# Designing a minibinder for a type III secretion chaperone

A phenylalanine on one of the target's strands offers its aromatic ring at a site otherwise lined with aliphatic, small polar and acidic side chains. The target is a type III secretion system chaperone from Succinivibrionaceae, possibly a single domain of it, and the binder is a 65-residue miniprotein. Every structure and binding effect described here is computed, not measured.

Target sequence: MSVFKKLISELAELSGLPLEIDNKNSCSLESDSLIITLQYRKANNDIVIFAPVTDPDRYSNINESVLRKALELSFNGTGTEGNYLGLFNNDLILSSVINLRELTAEKLAECIFAFKQNASFVRESLASAYEEFPQEEDTERPLENLSLSV

Starting binder: MVRVRYQYINGILLPRPLDLSEEEAEELLRRGELVRVETRRGRVYYVLSRPEDRESVRARFAGLR

Each variant is built on, and compared with, the best design so far, called the template. Swapped residues always belong to the binder.

## 1. What do the strand swaps Ile12Val, Leu14Glu and Tyr45Arg do together?

Result: They are predicted to weaken binding, and the variant has no reliable pose. In the template, Ile12 rests on the target's Phe50 and Phe88, Leu14 on Pro52, Phe88 and Asp91, and Tyr45 hydrogen-bonds to Glu30. A glutamate beside nonpolar rings and an aspartate is a plausible liability, but the effects cannot be separated.

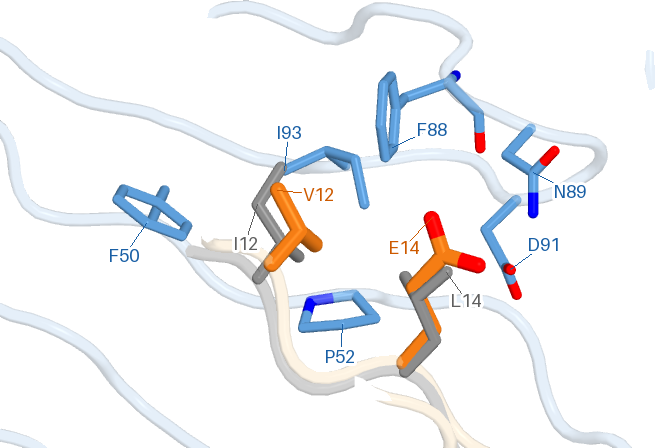
Leu14Glu and Ile12Val overlaid on the template's pose near Phe50, Pro52, Phe88 and Asp91, with old side chains gray, new ones orange and target residues blue. In every panel, a dashed line is a polar contact in that particular model; a bond that most other predictions lack is treated as absent in the text.

## 2. How does Ile9Val, in the second strand, fare?

Result: Predicted binding is essentially unchanged, and the template stays. Ile9 touches the target's Phe88 and Asn89, whereas the shorter valine reaches only Phe88. The Asn89 contact appears dispensable.

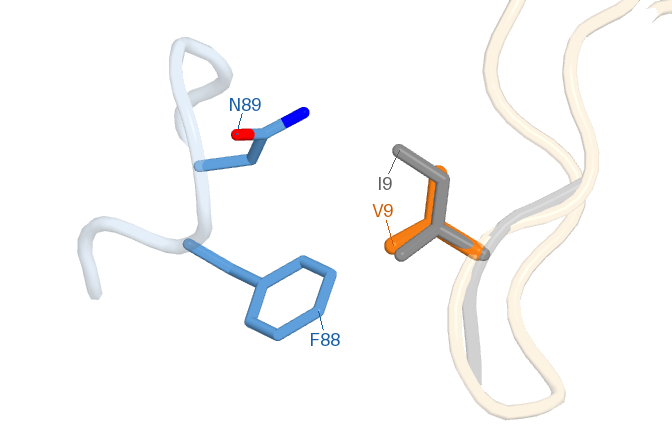
Ile9Val beside the target's Phe88 and Asn89.

## 3. What happens with Ile9His, Pro15Tyr and Leu64Tyr?

Result: The combination is computed to be unfavorable, with no dependable placement on the target. Ile9 normally meets the target's Phe88 and Asn89, Pro15 in the third strand lies against Pro52 and Pro56, and Leu64 in the tail covers Ser28 and Leu29. Aromatic rings may fit these spots poorly, though no single swap can be blamed.

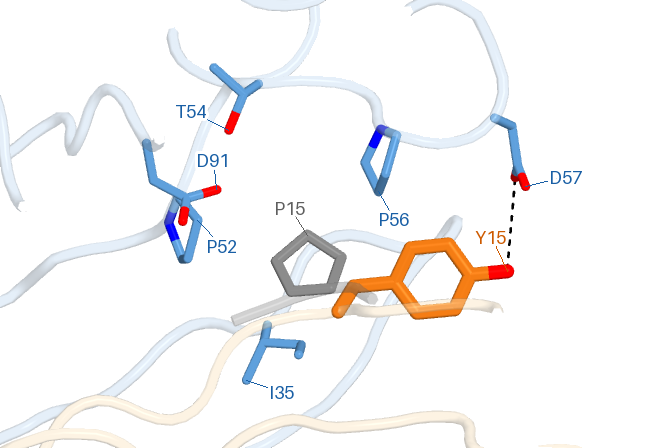
Pro15Tyr near the target's Pro52, Thr54 and Pro56.

## 4. What comes of combining Leu13Pro, Pro17Ala and Arg60Gln?

Result: This variant is predicted to strengthen binding and becomes the template. Pro13 in the third strand keeps leucine's contact with the target's Ile35, and Ala17 in the following loop keeps proline's contact with Pro56. In the second helix, position 60 trades a salt bridge with Asp22 for a hydrogen bond to Ser28, while the binder's Phe61 gains contact with Ile35. The neutral amide may suit that serine, but the credit belongs to the set.

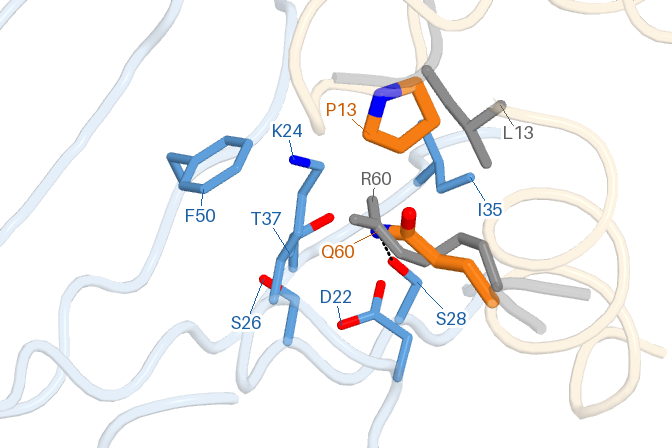
Arg60Gln and Leu13Pro with the target's Asp22, Ser28 and Ile35.

## 5. How does the second helix respond to Phe61Tyr?

Result: The swap is computed to be unfavorable. Phe61 leans on the target's Ile35, but tyrosine lies against Ser28 and the whole binder shifts. Despite new contacts with Asn23, the binder's Ile12 leaves Phe88 and Pro13 leaves Ile35. The added hydroxyl may be hard to accommodate beside a nonpolar side chain.

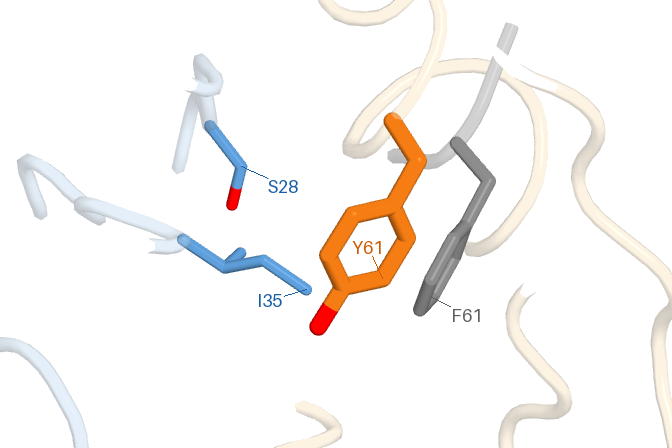
Phe61Tyr beside the target's Ser28 and Ile35.

## 6. What is the joint effect of Leu14Val, Arg16Tyr and Ala59Ser?

Result: Binding is predicted to weaken sharply, and the pose is uncertain. The swaps shorten the leucine that spans the target's Pro52, Phe88 and Asp91, remove the loop arginine's salt bridge with Asp91, and add a hydroxyl to the helix beside Asp22. This variant alone cannot show which matters most.

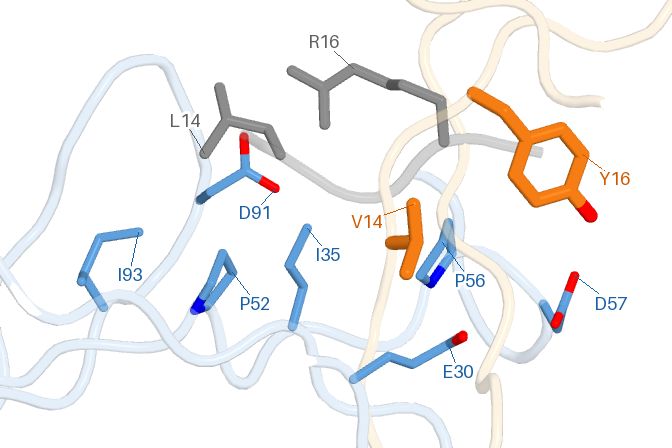
Leu14Val and Arg16Tyr overlaid on the template's pose near the target's Pro52, Pro56 and Asp91.

## 7. What does Ala59Leu do in the second helix?

Result: The swap is computed to be neutral and is not kept. Leucine sits against the target's Asp22 just as alanine does. There seems to be room here, but an acidic neighbor offers little reward for extra hydrocarbon.

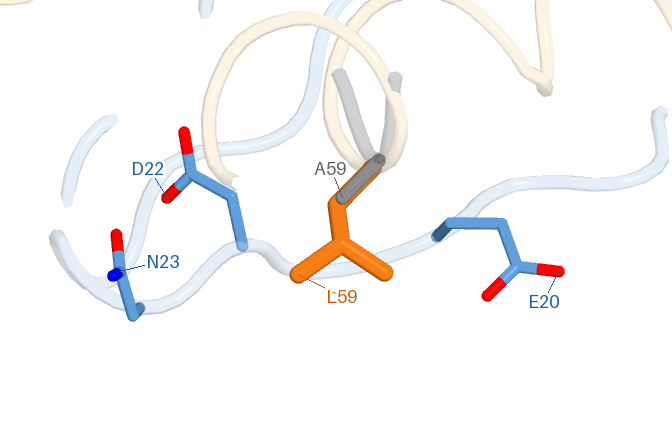
Ala59Leu near the target's Glu20, Asp22 and Asn23.

## 8. How does Leu64Val, in the tail, compare?

Result: Valine is predicted to strengthen binding, giving a new template. It keeps the contacts with the target's Ser28 and Leu29 and adds Ile35. The binder's Gln60 now touches Cys27 and forms a backbone-to-backbone hydrogen bond with Ser28, although Tyr45 loses its bond to Glu30. The compact, branched side chain probably lets this segment settle against the target's strand.

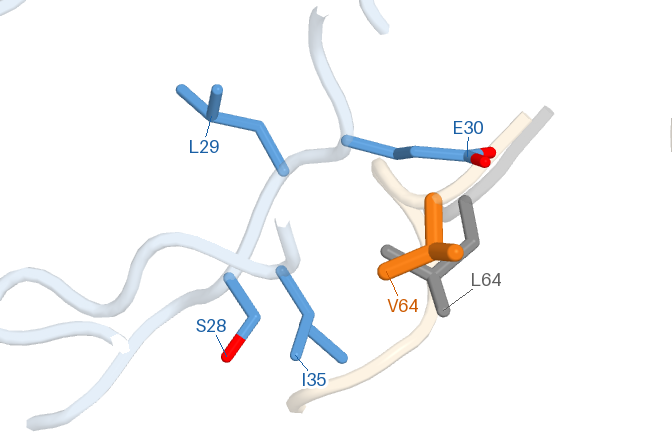
Leu64Val among the target's Ser28, Leu29, Glu30 and Ile35.

## 9. What follows from the loop swaps Ala17Ser, Gly63Tyr and Val64Arg?

Result: Together they are computed to be highly unfavorable, and no convincing pose emerges. In the template, Ala17 touches the target's Pro56, Gly63 just grazes the stretches Leu17 to Leu19 and Ser28 to Glu30, and Val64 sits on Ser28, Leu29 and Ile35. Large side chains in the tail could crowd this surface, though the individual effects are unknown.

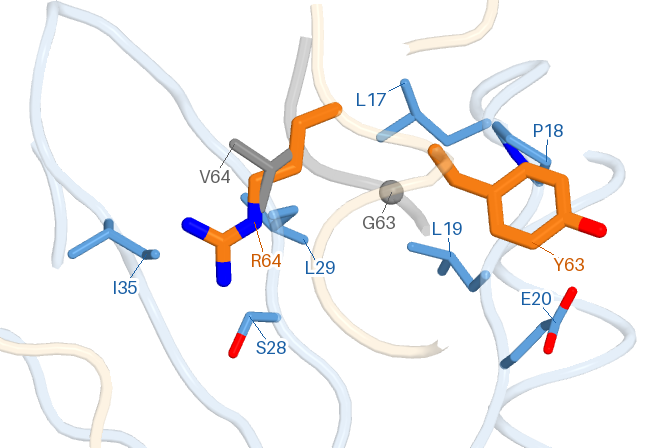
Gly63Tyr and Val64Arg overlaid on the template's pose near the target's Leu19, Ser28, Leu29 and Ile35.

## 10. What does Ile9Glu do in the second strand?

Result: It is predicted to weaken binding. Glutamate still touches the target's Phe88, and the binder's Asn10 joins it, but Gln60 loses Cys27 and Phe61 loses Ile35. Since valine is tolerated here, a carboxylate is probably a poorer partner for the aromatic ring than a nonpolar group.

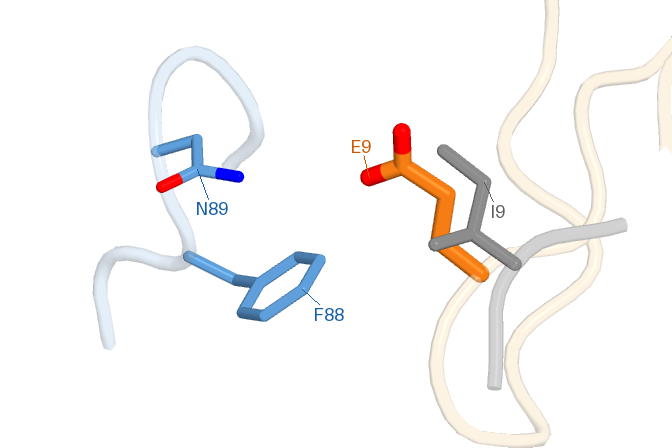
Ile9Glu beside the target's Phe88 and Asn89.

## 11. How does Leu14Val fare on its own?

Result: The computed effect is strongly unfavorable. Valine retains the target's Asp91 but no longer reaches Pro52 or Phe88. Farther away, the binder's Gln60 loses its backbone bond to Ser28, and Phe61 leaves Ile35. Leucine's reach appears to anchor the interface, and its loss may also account for much of variant 6's outcome.

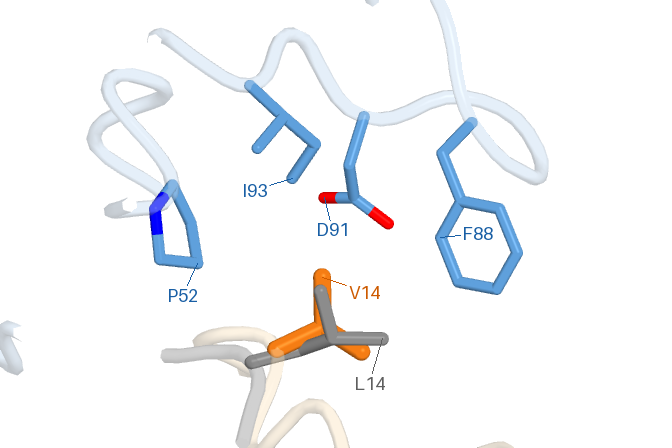
Leu14Val among the target's Pro52, Phe88, Asp91 and Ile93.

## 12. What happens with Ile9Val, Arg16Tyr and Ala17Asp?

Result: The set is predicted to weaken binding greatly, leaving no trustworthy pose. Ile9Val is neutral on an earlier template, so suspicion falls on the loop swaps. Tyr16 cannot form arginine's salt bridge with the target's Asp91, and Asp17 brings a charge to the spot facing Pro56, next to Asp57. Neither is tested alone.

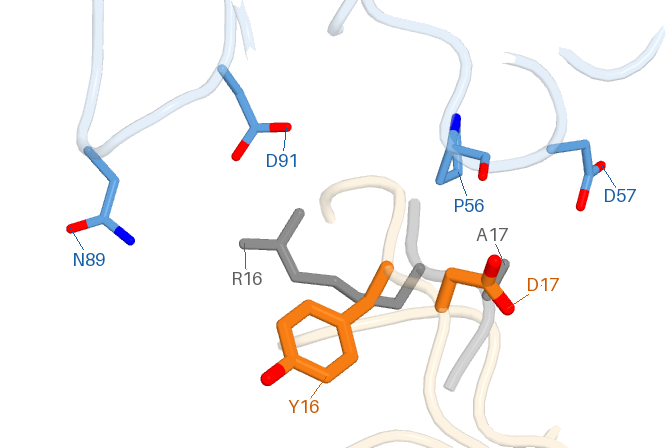
Arg16Tyr and Ala17Asp overlaid on the template's pose near the target's Pro56, Asp57 and Asp91.

## 13. What does Arg65Glu do at the binder's C-terminus?

Result: The charge reversal is computed to be strongly favorable, and this variant becomes the template. The residue's contact moves from the target's Leu17 to Pro18. Meanwhile, the target's Glu30 gains a hydrogen bond from the binder's Tyr6 and a salt bridge with Arg43. Glu65 forms no salt bridge with the target itself, so the benefit may be indirect, through better placement of these other groups.

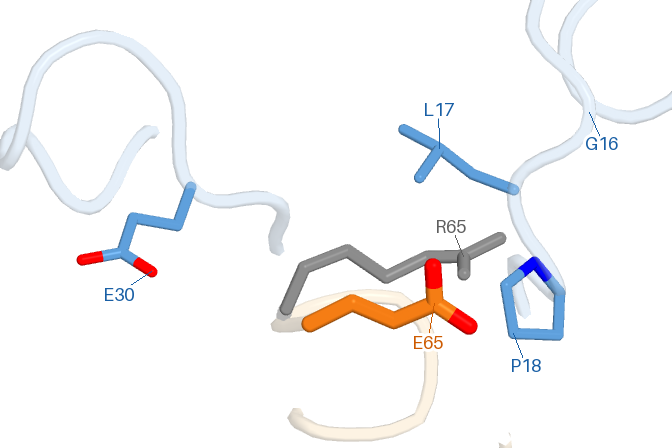
Arg65Glu with the target's Gly16, Leu17, Pro18 and Glu30.

## 14. What is the effect of the loop swap Arg50Ser?

Result: Predicted binding barely moves, so the template is retained. Neither arginine nor serine makes lasting contact with the target, which probably explains the indifference.

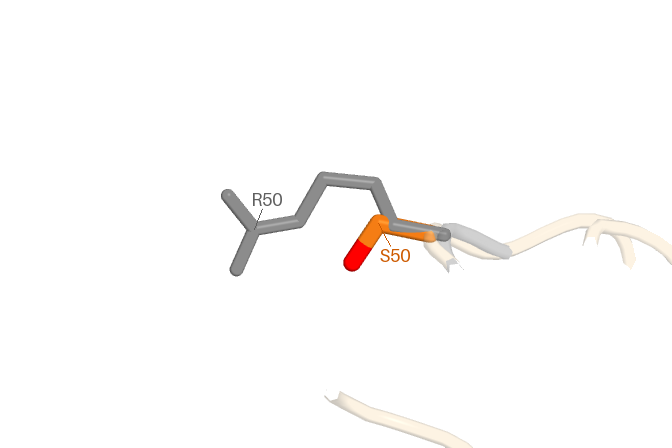
Arg50Ser, with no target residue close enough to be drawn.

## 15. How does the tail respond to Val64Ala?

Result: Alanine is predicted to weaken binding markedly. It gives up the target's Ser28, Leu29 and Ile35 and only brushes Glu30. The binder's Leu14 also slips off Pro52 and Tyr6 loses Glu30, despite a new salt bridge between Arg3 and the target's Asp57. A methyl group seems too small to fill valine's place.

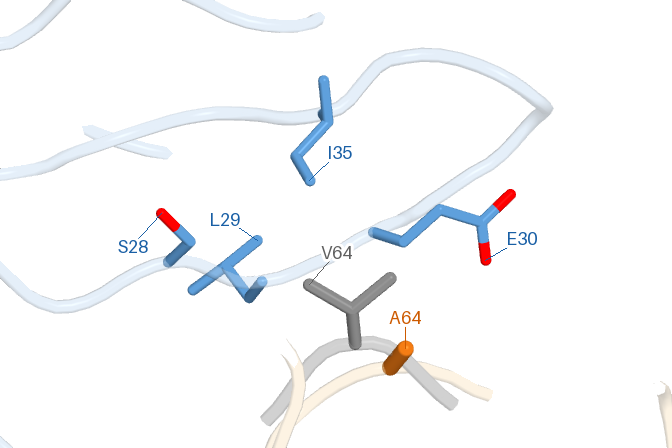
Val64Ala near the target's Ser28, Leu29, Glu30 and Ile35.

## 16. What comes of Ser56Ala in the second helix?

Result: The swap is computed to be very unfavorable. Serine hydrogen-bonds to the target's Asn23, whereas alanine, lacking the hydroxyl, hardly reaches Asp22 or Asn23. The binder's Gln60 loses Asp22, Tyr6 loses Glu30 and Leu14 loses Pro52. This small polar link may hold the helix in register.

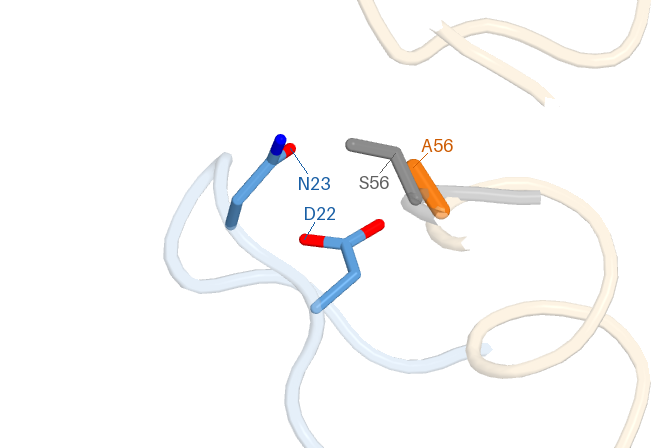
Ser56Ala beside the target's Asp22 and Asn23.

## 17. How does the loop swap Arg40Lys compare?

Result: It is computed to make little difference and is not carried forward. Lysine keeps the contact with the target's Pro18 but drops arginine's hydrogen bond to the Gly16 backbone, suggesting that this bond contributes little.

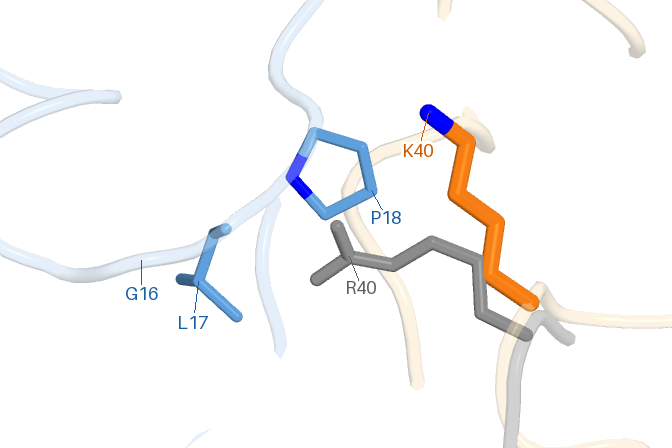
Arg40Lys near the target's Gly16, Leu17 and Pro18.

## 18. What does Ala59Arg do in the second helix?

Result: Predicted binding stays level, as does the template. Arginine touches the target's Asp22 without forming a salt bridge, and a distant pairing of the binder's Arg3 with Asp57 brings no evident gain. Position 59 appears permissive, accepting alanine, leucine or arginine.

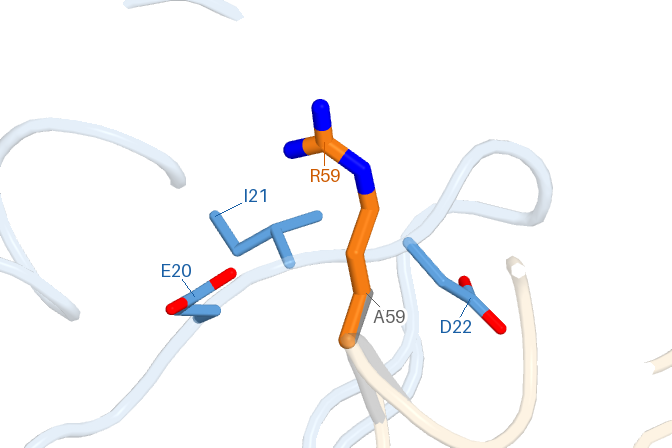
Ala59Arg near the target's Glu20, Ile21 and Asp22.

## 19. How does Val64Tyr, in the tail, fare?

Result: Tyrosine is predicted to weaken binding substantially. It keeps the target's Ser28, Leu29 and Ile35, adds Glu30 and hydrogen-bonds to Ser28. However, the binder's Arg43 loses its salt bridge with Glu30, Ala59 leaves Asp22 and Gln60 leaves Ser26. The ring probably wins its own contacts by displacing the surrounding ones.

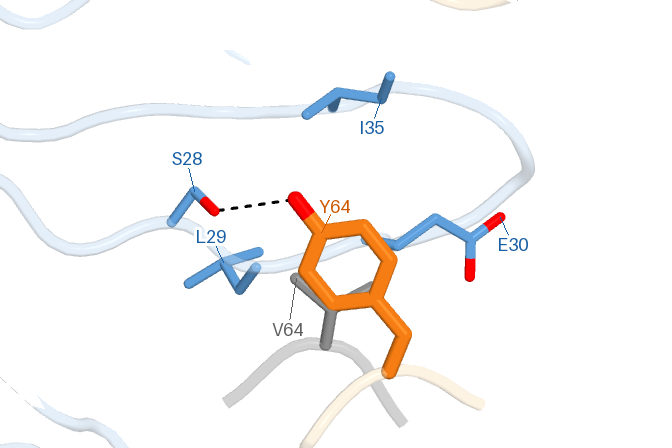
Val64Tyr among the target's Ser28, Leu29, Glu30 and Ile35.

## What does this target want from a binder?

The best design overall is variant 13, which carries Leu13Pro, Pro17Ala, Arg60Gln, Leu64Val and Arg65Glu. It is predicted to bind far more strongly than the starting design, with a confidently modelled interface.

Final binder: MVRVRYQYINGIPLPRALDLSEEEAEELLRRGELVRVETRRGRVYYVLSRPEDRESVRAQFAGVE

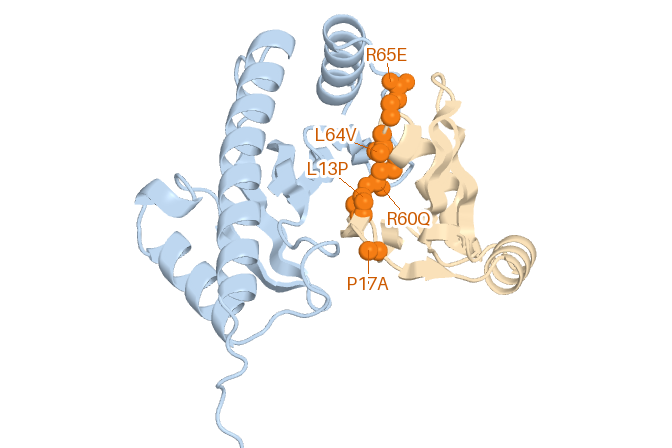
The final complex, with the target pale blue, the binder pale orange and side chains that differ from the start shown as orange spheres.

The predictions favor nonpolar side chains around the target's Phe88, above all the binder's Leu14, which also reaches Pro52. Ile12 lies alongside it, and isoleucine or valine serves at position 9. Near the target's Ile35, they favor Phe61 and a compact, branched Val64.

Among polar groups, they favor Ser56 bonded to the target's Asn23 and glutamate over arginine at position 65. The best model also has Gln60 bonded to the target's Ser28, Arg16 paired with Asp91, and Arg5, Tyr6 and Arg43 gathered on Glu30, though none of these is tested alone. Positions 40, 50 and 59 tolerate the single swaps tried.

The predictions argue against shortening Leu14, placing an acid at position 9, removing the hydroxyl at 56 or adding one at 61, and making position 64 as small as alanine or as bulky as tyrosine.